# Nanobody design against bumblebee phospholipase A2

The target is phospholipase A2 from Bombus pensylvanicus, an enzyme that hydrolyses phospholipids.

Target sequence: IIYPGTLWCGNGNIANGTNELGLWKETDACCRTHDMCPDIIEAHGSKHGLTNPADYTRLNCECDEEFRHCLHNSGDAVSAAFVGRTYFTILGTQCFRLDYPIVKCKVKSTILRECKEYEFDTNAPQKYQWFDVLSY

Starting nanobody: QVQLVESGGGLVQAGGSLRLSCAASGFTSGRNLMAWFRRAPGKEREFVAYITWNGRLTEYTDSVKGRFTISRDHAKNTVSLQMNSLRPEDTAVYYCAKVGLKDSGLSIYWGQGTRVTVSA

Structure prediction before any mutation:
Amino acid sequence: IIYPGTLWCGNGNIANGTNELGLWKETDACCRTHDMCPDIIEAHGSKHGLTNPADYTRLNCECDEEFRHCLHNSGDAVSAAFVGRTYFTILGTQCFRLDYPIVKCKVKSTILRECKEYEFDTNAPQKYQWFDVLSY
Amino acid sequence: QVQLVESGGGLVQAGGSLRLSCAASGFTSGRNLMAWFRRAPGKEREFVAYITWNGRLTEYTDSVKGRFTISRDHAKNTVSLQMNSLRPEDTAVYYCAKVGLKDSGLSIYWGQGTRVTVSA
Repeated sequence: IIYPGTLWCGNGNIANGTNELGLWKETDACCRTHDMCPDIIEAHGSKHGLTNPADYTRLNCECDEEFRHCLHNSGDAVSAAFVGRTYFTILGTQCFRLDYPIVKCKVKSTILRECKEYEFDTNAPQKYQWFDVLSY
Repeated sequence: QVQLVESGGGLVQAGGSLRLSCAASGFTSGRNLMAWFRRAPGKEREFVAYITWNGRLTEYTDSVKGRFTISRDHAKNTVSLQMNSLRPEDTAVYYCAKVGLKDSGLSIYWGQGTRVTVSA
């Protein structure tokens, strides 16, 4: 049986099935590590002078990049690729980090959503700001 | 609470067509996608197709490209999978999924599945 909702990487139900559980184990381990990110801004919360307008938690960029690498190193290419493409490429969340102020986005993805390369003002002090996550 | 109900499964001869439908109910959220997955006996669940919330992006697994078409009806909050030129290898339980962002990760809601059998 497949639950009417399903928990994946934090919330929902895992779909019923032996192969699905095996498939999701490595991906679920990546998600659990991602959930343990020590520097987050909860939905509608504020931290580091930033306000998160989303209905979900946004994380320090280091945590999202670690998540991306964890999925790429997973032995389950099918589920990890689906999760990675969906999280990073299709739904396109943002992360935050301390860096030089962004002047502009130099290169945007062909999906029309994320900035792949930023120009920075290296003459100004660093600050926390939002960045698009890199494509999977 | 999000609920997904698949319909349209059944027995069909190779070369035939079948249309699956998935009705979503419950709270509407922001950005999401609707997807179809399938699981053949003894195999892993595999991705078939998705369509984004705005209908602008669709993708298909290679083995169904040109044969299957995913579409979304925003007014009825349904997603459909038109399956043409069916092959015995398409035999599987087909699952509808709604995927979005929640907390620090993805939120995936699965339907109960609908069985498709393609006879030689």

The site combines a largely hydrophobic helical face, including target F82, Y87, I90 and L91, with nearby loops around target N11 and T57. Numbering is sequential along each chain and follows no antibody scheme. Target residues are marked as such; all others belong to the nanobody.

Every structure and binding outcome described here is computed, not measured. Each trial mutates the reference, meaning the best design so far, beginning with the starting nanobody.

## 1. R31K, L57F, D103G

R31K, L57F and D103G are predicted to be tolerated, leaving the reference unchanged. In CDR1, K31 keeps arginine's packing and hydrogen bond with target L91. In CDR2, F57 rests against target I111, which leucine only grazes. In CDR3, G103 loses a hydrogen bond to target N11 but retains the backbone pairing with target T57, which needs no side chain. The binding pose also shifts.

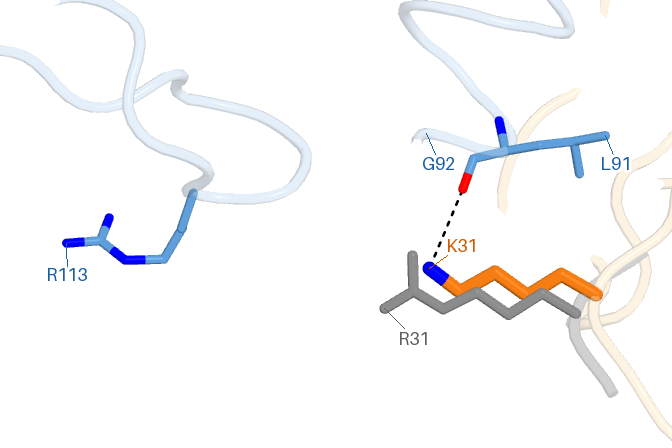
R31K, with the old side chain gray, the new one orange, and target L91, G92 and R113 blue. Throughout, dashed lines are the polar contacts of just the one model drawn; the text follows the consensus of the predictions, so the two can differ.

## 2. R31K, N54D, I108A

Combining R31K, N54D and I108A makes little predicted difference, so the reference stays. K31 now loses the hydrogen bond to target L91 and lies near the like charge of target R113. Position 54 in CDR2 has no lasting contact either way. In CDR3, the small A108 gives up packing against target T6 and W8, perhaps offset by new contacts between the two chains' N-termini.

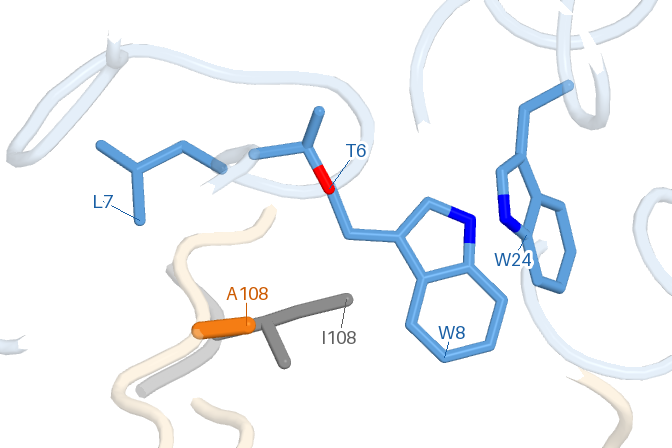
I108A beside target T6, L7 and W8.

## 3. L57F, D103G, I108F

L57F, D103G and I108F give a better predicted binder, which becomes the reference. F57 again meets target I111, and G103 keeps its backbone bond. F108 exchanges target T6 and W8 for target I2, G10 and F82, a patch that plausibly suits a broad aromatic ring. Comparison with trial 1 points toward F108, but the designs also differ at position 31, so its effect is not isolated.

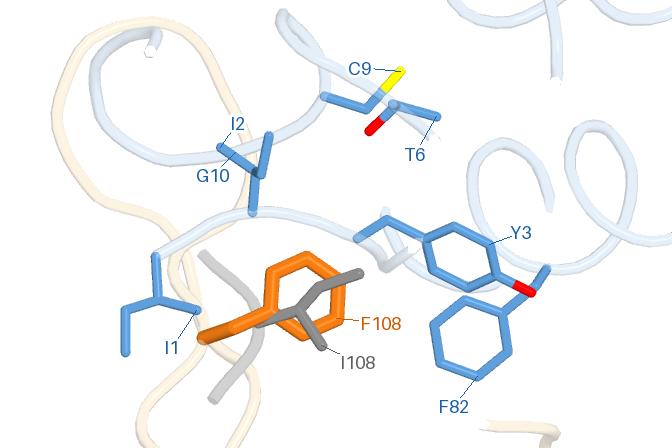
I108F among target I2, T6, G10 and F82.

## 4. K102N, G103L, F108R

The CDR3 mutations K102N, G103L and F108R are predicted to be severely damaging and are dropped. No reliable binding arrangement emerges, so only the old contacts offer clues. Arginine may bring an unwelcome charge to the nonpolar patch around target I2 and F82, while leucine may crowd the backbone pairing with target T57. K102 has little contact to lose.

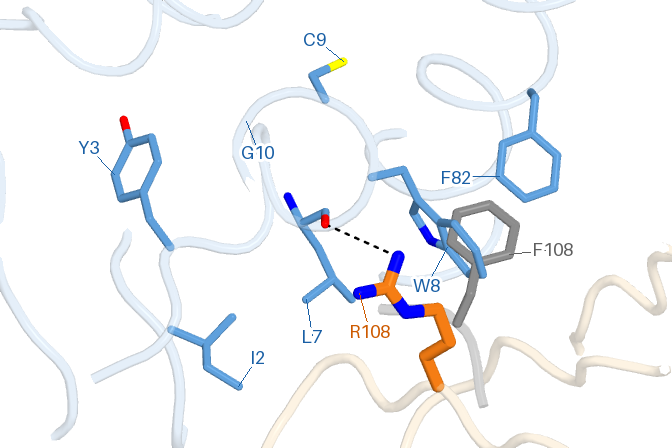
F108R with target I2, Y3, G10 and F82.

## 5. R31L, R56Q, L106Y

R31L, R56Q and L106Y are expected to hurt greatly, and the reference stands. The nanobody cannot be placed with confidence. In the reference, CDR3 residue L106 nestles against target V83, T86 and Y87, where a longer, more polar tyrosine may not fit. Leucine at 31 cannot supply arginine's hydrogen bond, while R56 in CDR2 has no stable partner beforehand.

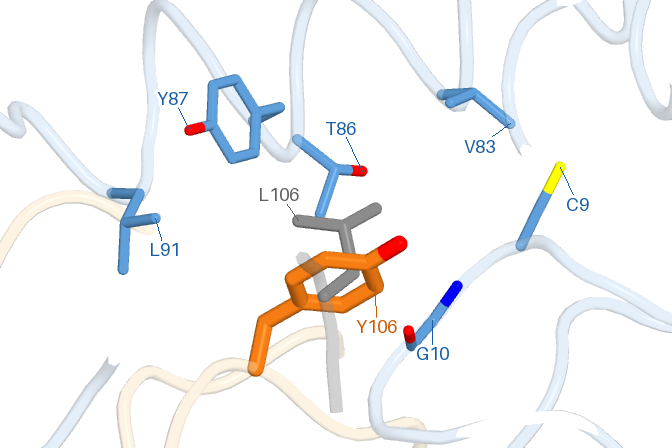
L106Y with target V83, T86 and Y87.

## 6. R31V, Y50D, K102S

Predicted binding is about the same with R31V, Y50D and K102S, and none is kept. V31 largely lets go of target L91, and D50 in CDR2 loses tyrosine's packing against target I90. S102 gains a hydrogen bond to target N11, and a shifted pose brings the framework against target L23 and W24. These gains may balance the losses.

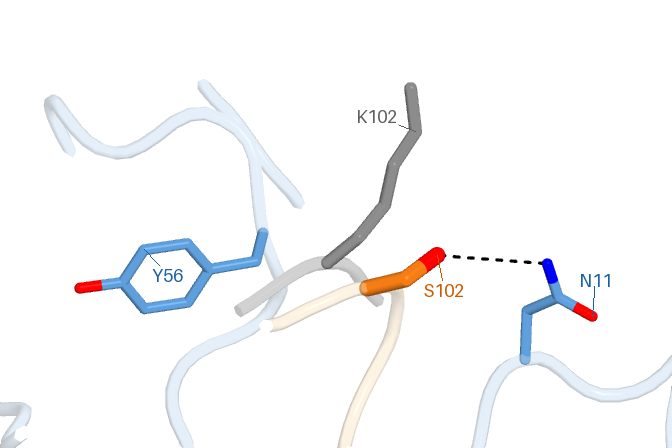
K102S near target N11 and Y56.

## 7. N32Y, W53R, F108I

N32Y, W53R and F108I yield a poorer predicted binder, which is set aside. Position 32 in CDR1 only brushes target L91 either way, and R53 in CDR2 loses a faint contact with target I90. I108 pairs with the backbone of target I1 and touches target Y3, but abandons target I2, G10 and F82. That loss, along with F57 leaving target I111, may explain the decline.

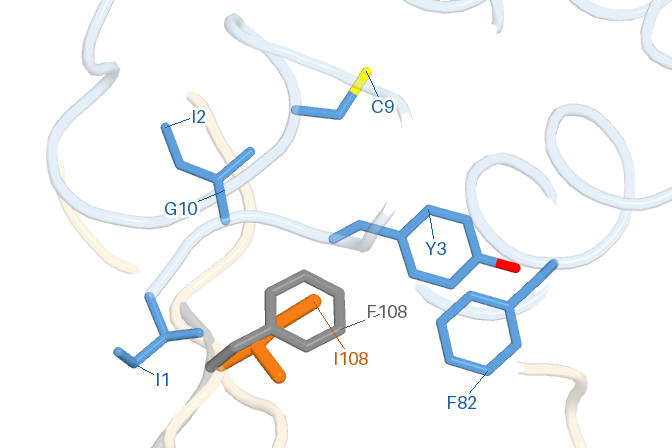
F108I beside target I1, I2, Y3 and F82.

## 8. T52I, V99Y, F108Y

T52I, V99Y and F108Y are predicted to be tolerated but do not displace the reference. I52 in CDR2 adds packing against target I90, while Y99 in CDR3 reaches target I2 and F82. Both new tyrosines hydrogen-bond to the target's N-terminal backbone. However, R31 loses its hydrogen bond to target L91, and S104 loses those to target H34 and D35, possibly cancelling the gains.

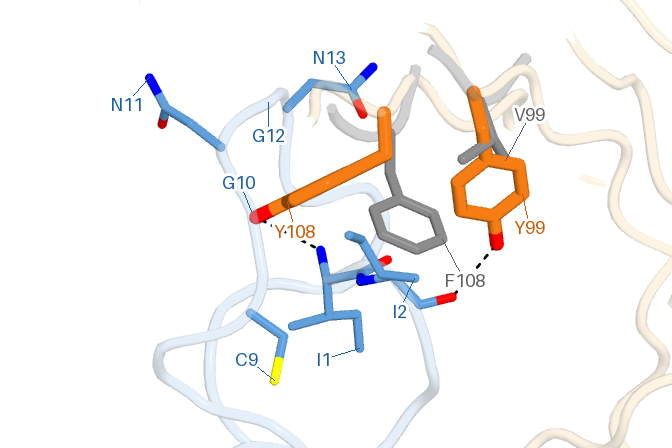
F108Y and V99Y with target I1, I2, G10 and N11.

## 9. Y50M, L101I, S104L

With Y50M, L101I and S104L, the nanobody is a far poorer predicted binder, and the reference holds. M50 leaves target I90 for target F82 and R85. In CDR3, I101 keeps leucine's partners, target Y56, Y87 and L91. L104 loses the hydrogen bonds to target H34 and D35 and sets a nonpolar group against that aspartate, a plausible penalty. L106 also loses its packing with target Y87.

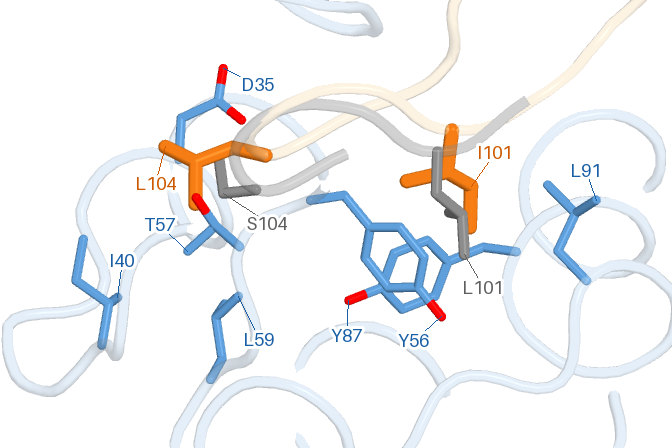
S104L and L101I among target D35, Y56, T57, Y87 and L91.

## 10. R31K, T52S, G100A

R31K, T52S and G100A are predicted to be advantageous, and all enter the reference. Their own contacts do not explain why: K31 keeps its packing with target L91 but loses the hydrogen bond, while S52 and CDR3 residue A100 remain marginal. The benefit may come indirectly through CDR2, where R56 now hydrogen-bonds to the backbone of target I111 and F57 gains target I90 and L112.

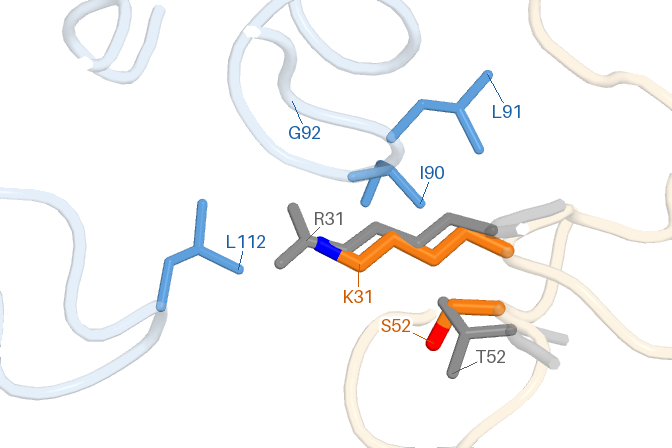
R31K and T52S near target I90, L91 and L112.

## 11. K31V, Y50I, F108T

K31V, Y50I and F108T are expected to hurt badly and are not retained. The complex has no dependable modelled arrangement. In the reference, Y50 covers target F82 and I90, and F108 covers target I1, I2, Y3 and F82, so removing both rings may undo much hydrophobic packing. V31 and the loss of Y50 are tolerated in trial 6, which casts suspicion on T108 without isolating it.

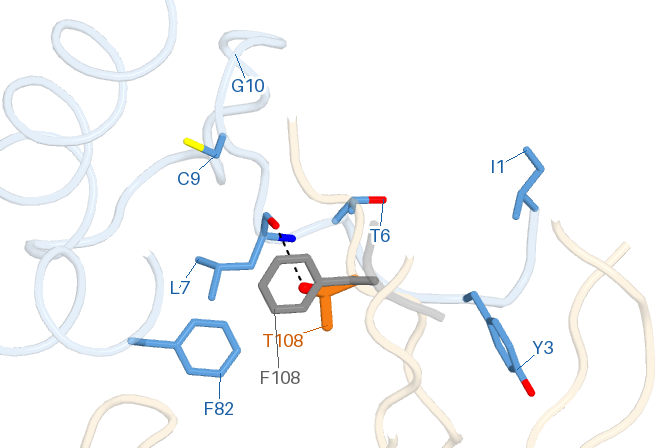
F108T with target I1, Y3 and F82.

## 12. Y50W, L101S, G105M

The set Y50W, L101S and G105M is predicted to be highly damaging, so the reference remains. Without a trustworthy pose, the causes are uncertain. Serine is probably too small and polar to replace L101 against target Y56, Y87 and L91. Added bulk at 50, or at CDR3 position 105 beside target Y87, could also interfere.

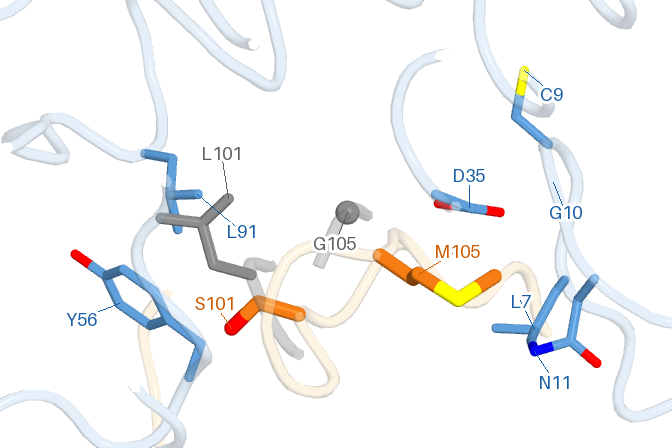
L101S and G105M with target N11, Y56 and L91.

## 13. S29D, N54D, S107A

S29D, N54D and S107A are expected to help slightly, and this design becomes the reference. The contacts offer no clear reason. Neither position 29 in CDR1 nor position 54 engages the target steadily, before or after. In CDR3, A107 touches target N11 less than serine does, and S104 loses packing with target T57.

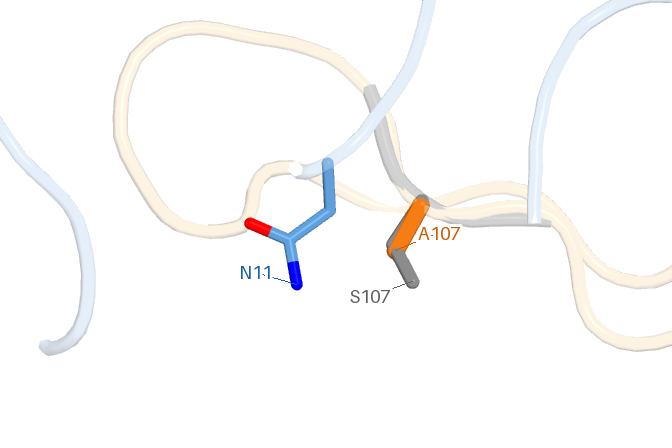
S107A beside target N11.

## 14. A100G, S104R, F108I

A100G, S104R and F108I make a poorer predicted binder and are discarded. Position 100 still only skims target L91. R104 trades the hydrogen bond with target H34 for one to the backbone of target D35, and lies along target I40, T57 and L59. As in trial 7, I108 loses target I2 and F82 while F57 leaves target I111, suggesting that isoleucine substitutes poorly for the ring.

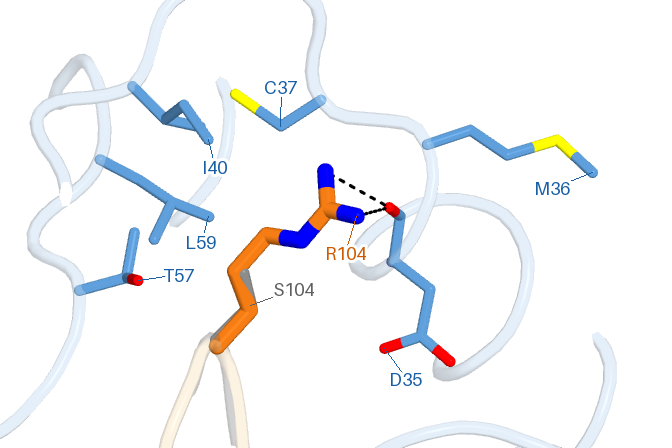
S104R among target D35, I40, T57 and L59.

## The resulting design

The best design comes from trial 13 and carries S29D, R31K, T52S, N54D, L57F, G100A, D103G, S107A and I108F. It is a far better predicted binder than the start, although its modelled interface is only moderately confident.

Final sequence: QVQLVESGGGLVQAGGSLRLSCAASGFTDGKNLMAWFRRAPGKEREFVAYISWDGRFTEYTDSVKGRFTISRDHAKNTVSLQMNSLRPEDTAVYYCAKVALKGSGLAFYWGQGTRVTVSA

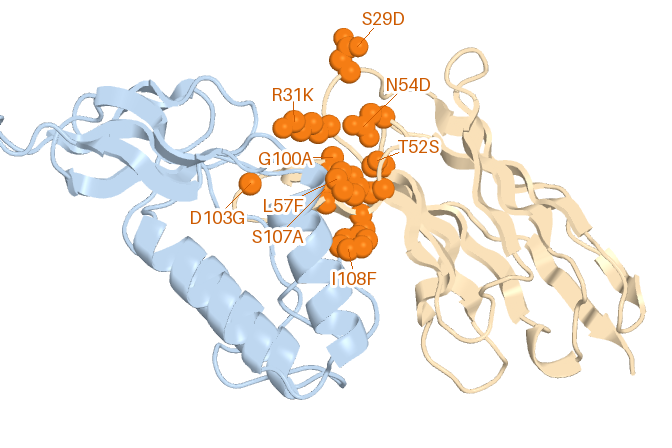
The final complex, with the target pale blue, the nanobody pale orange and side chains that differ from the start as orange spheres.

## What the predictions favor

The predictions favor broad hydrophobic coverage of the target's helical face and neighbouring loops, though combined mutations make each position's preference an inference. In CDR3, this means an aromatic ring at 108 against the target's N-terminus, and leucines at 101 and 106 around target Y87. Small residues at 103 and 104 suit the backbone hydrogen bonds with target T57 and H34.

Elsewhere, F57 extends the packing to target I111 and L112, while F37, F47 and Y50 gather around target F82, although Y50 is replaceable in one setting. E59 supplies a negative charge opposite target R85.

The most damaging combinations include a charged or small polar residue at 108, serine at 101, tyrosine at 106, or bulky nonpolar residues at 103 to 105, so these are best avoided. Added contacts bring no predicted gain in several trials where existing hydrogen bonds are lost.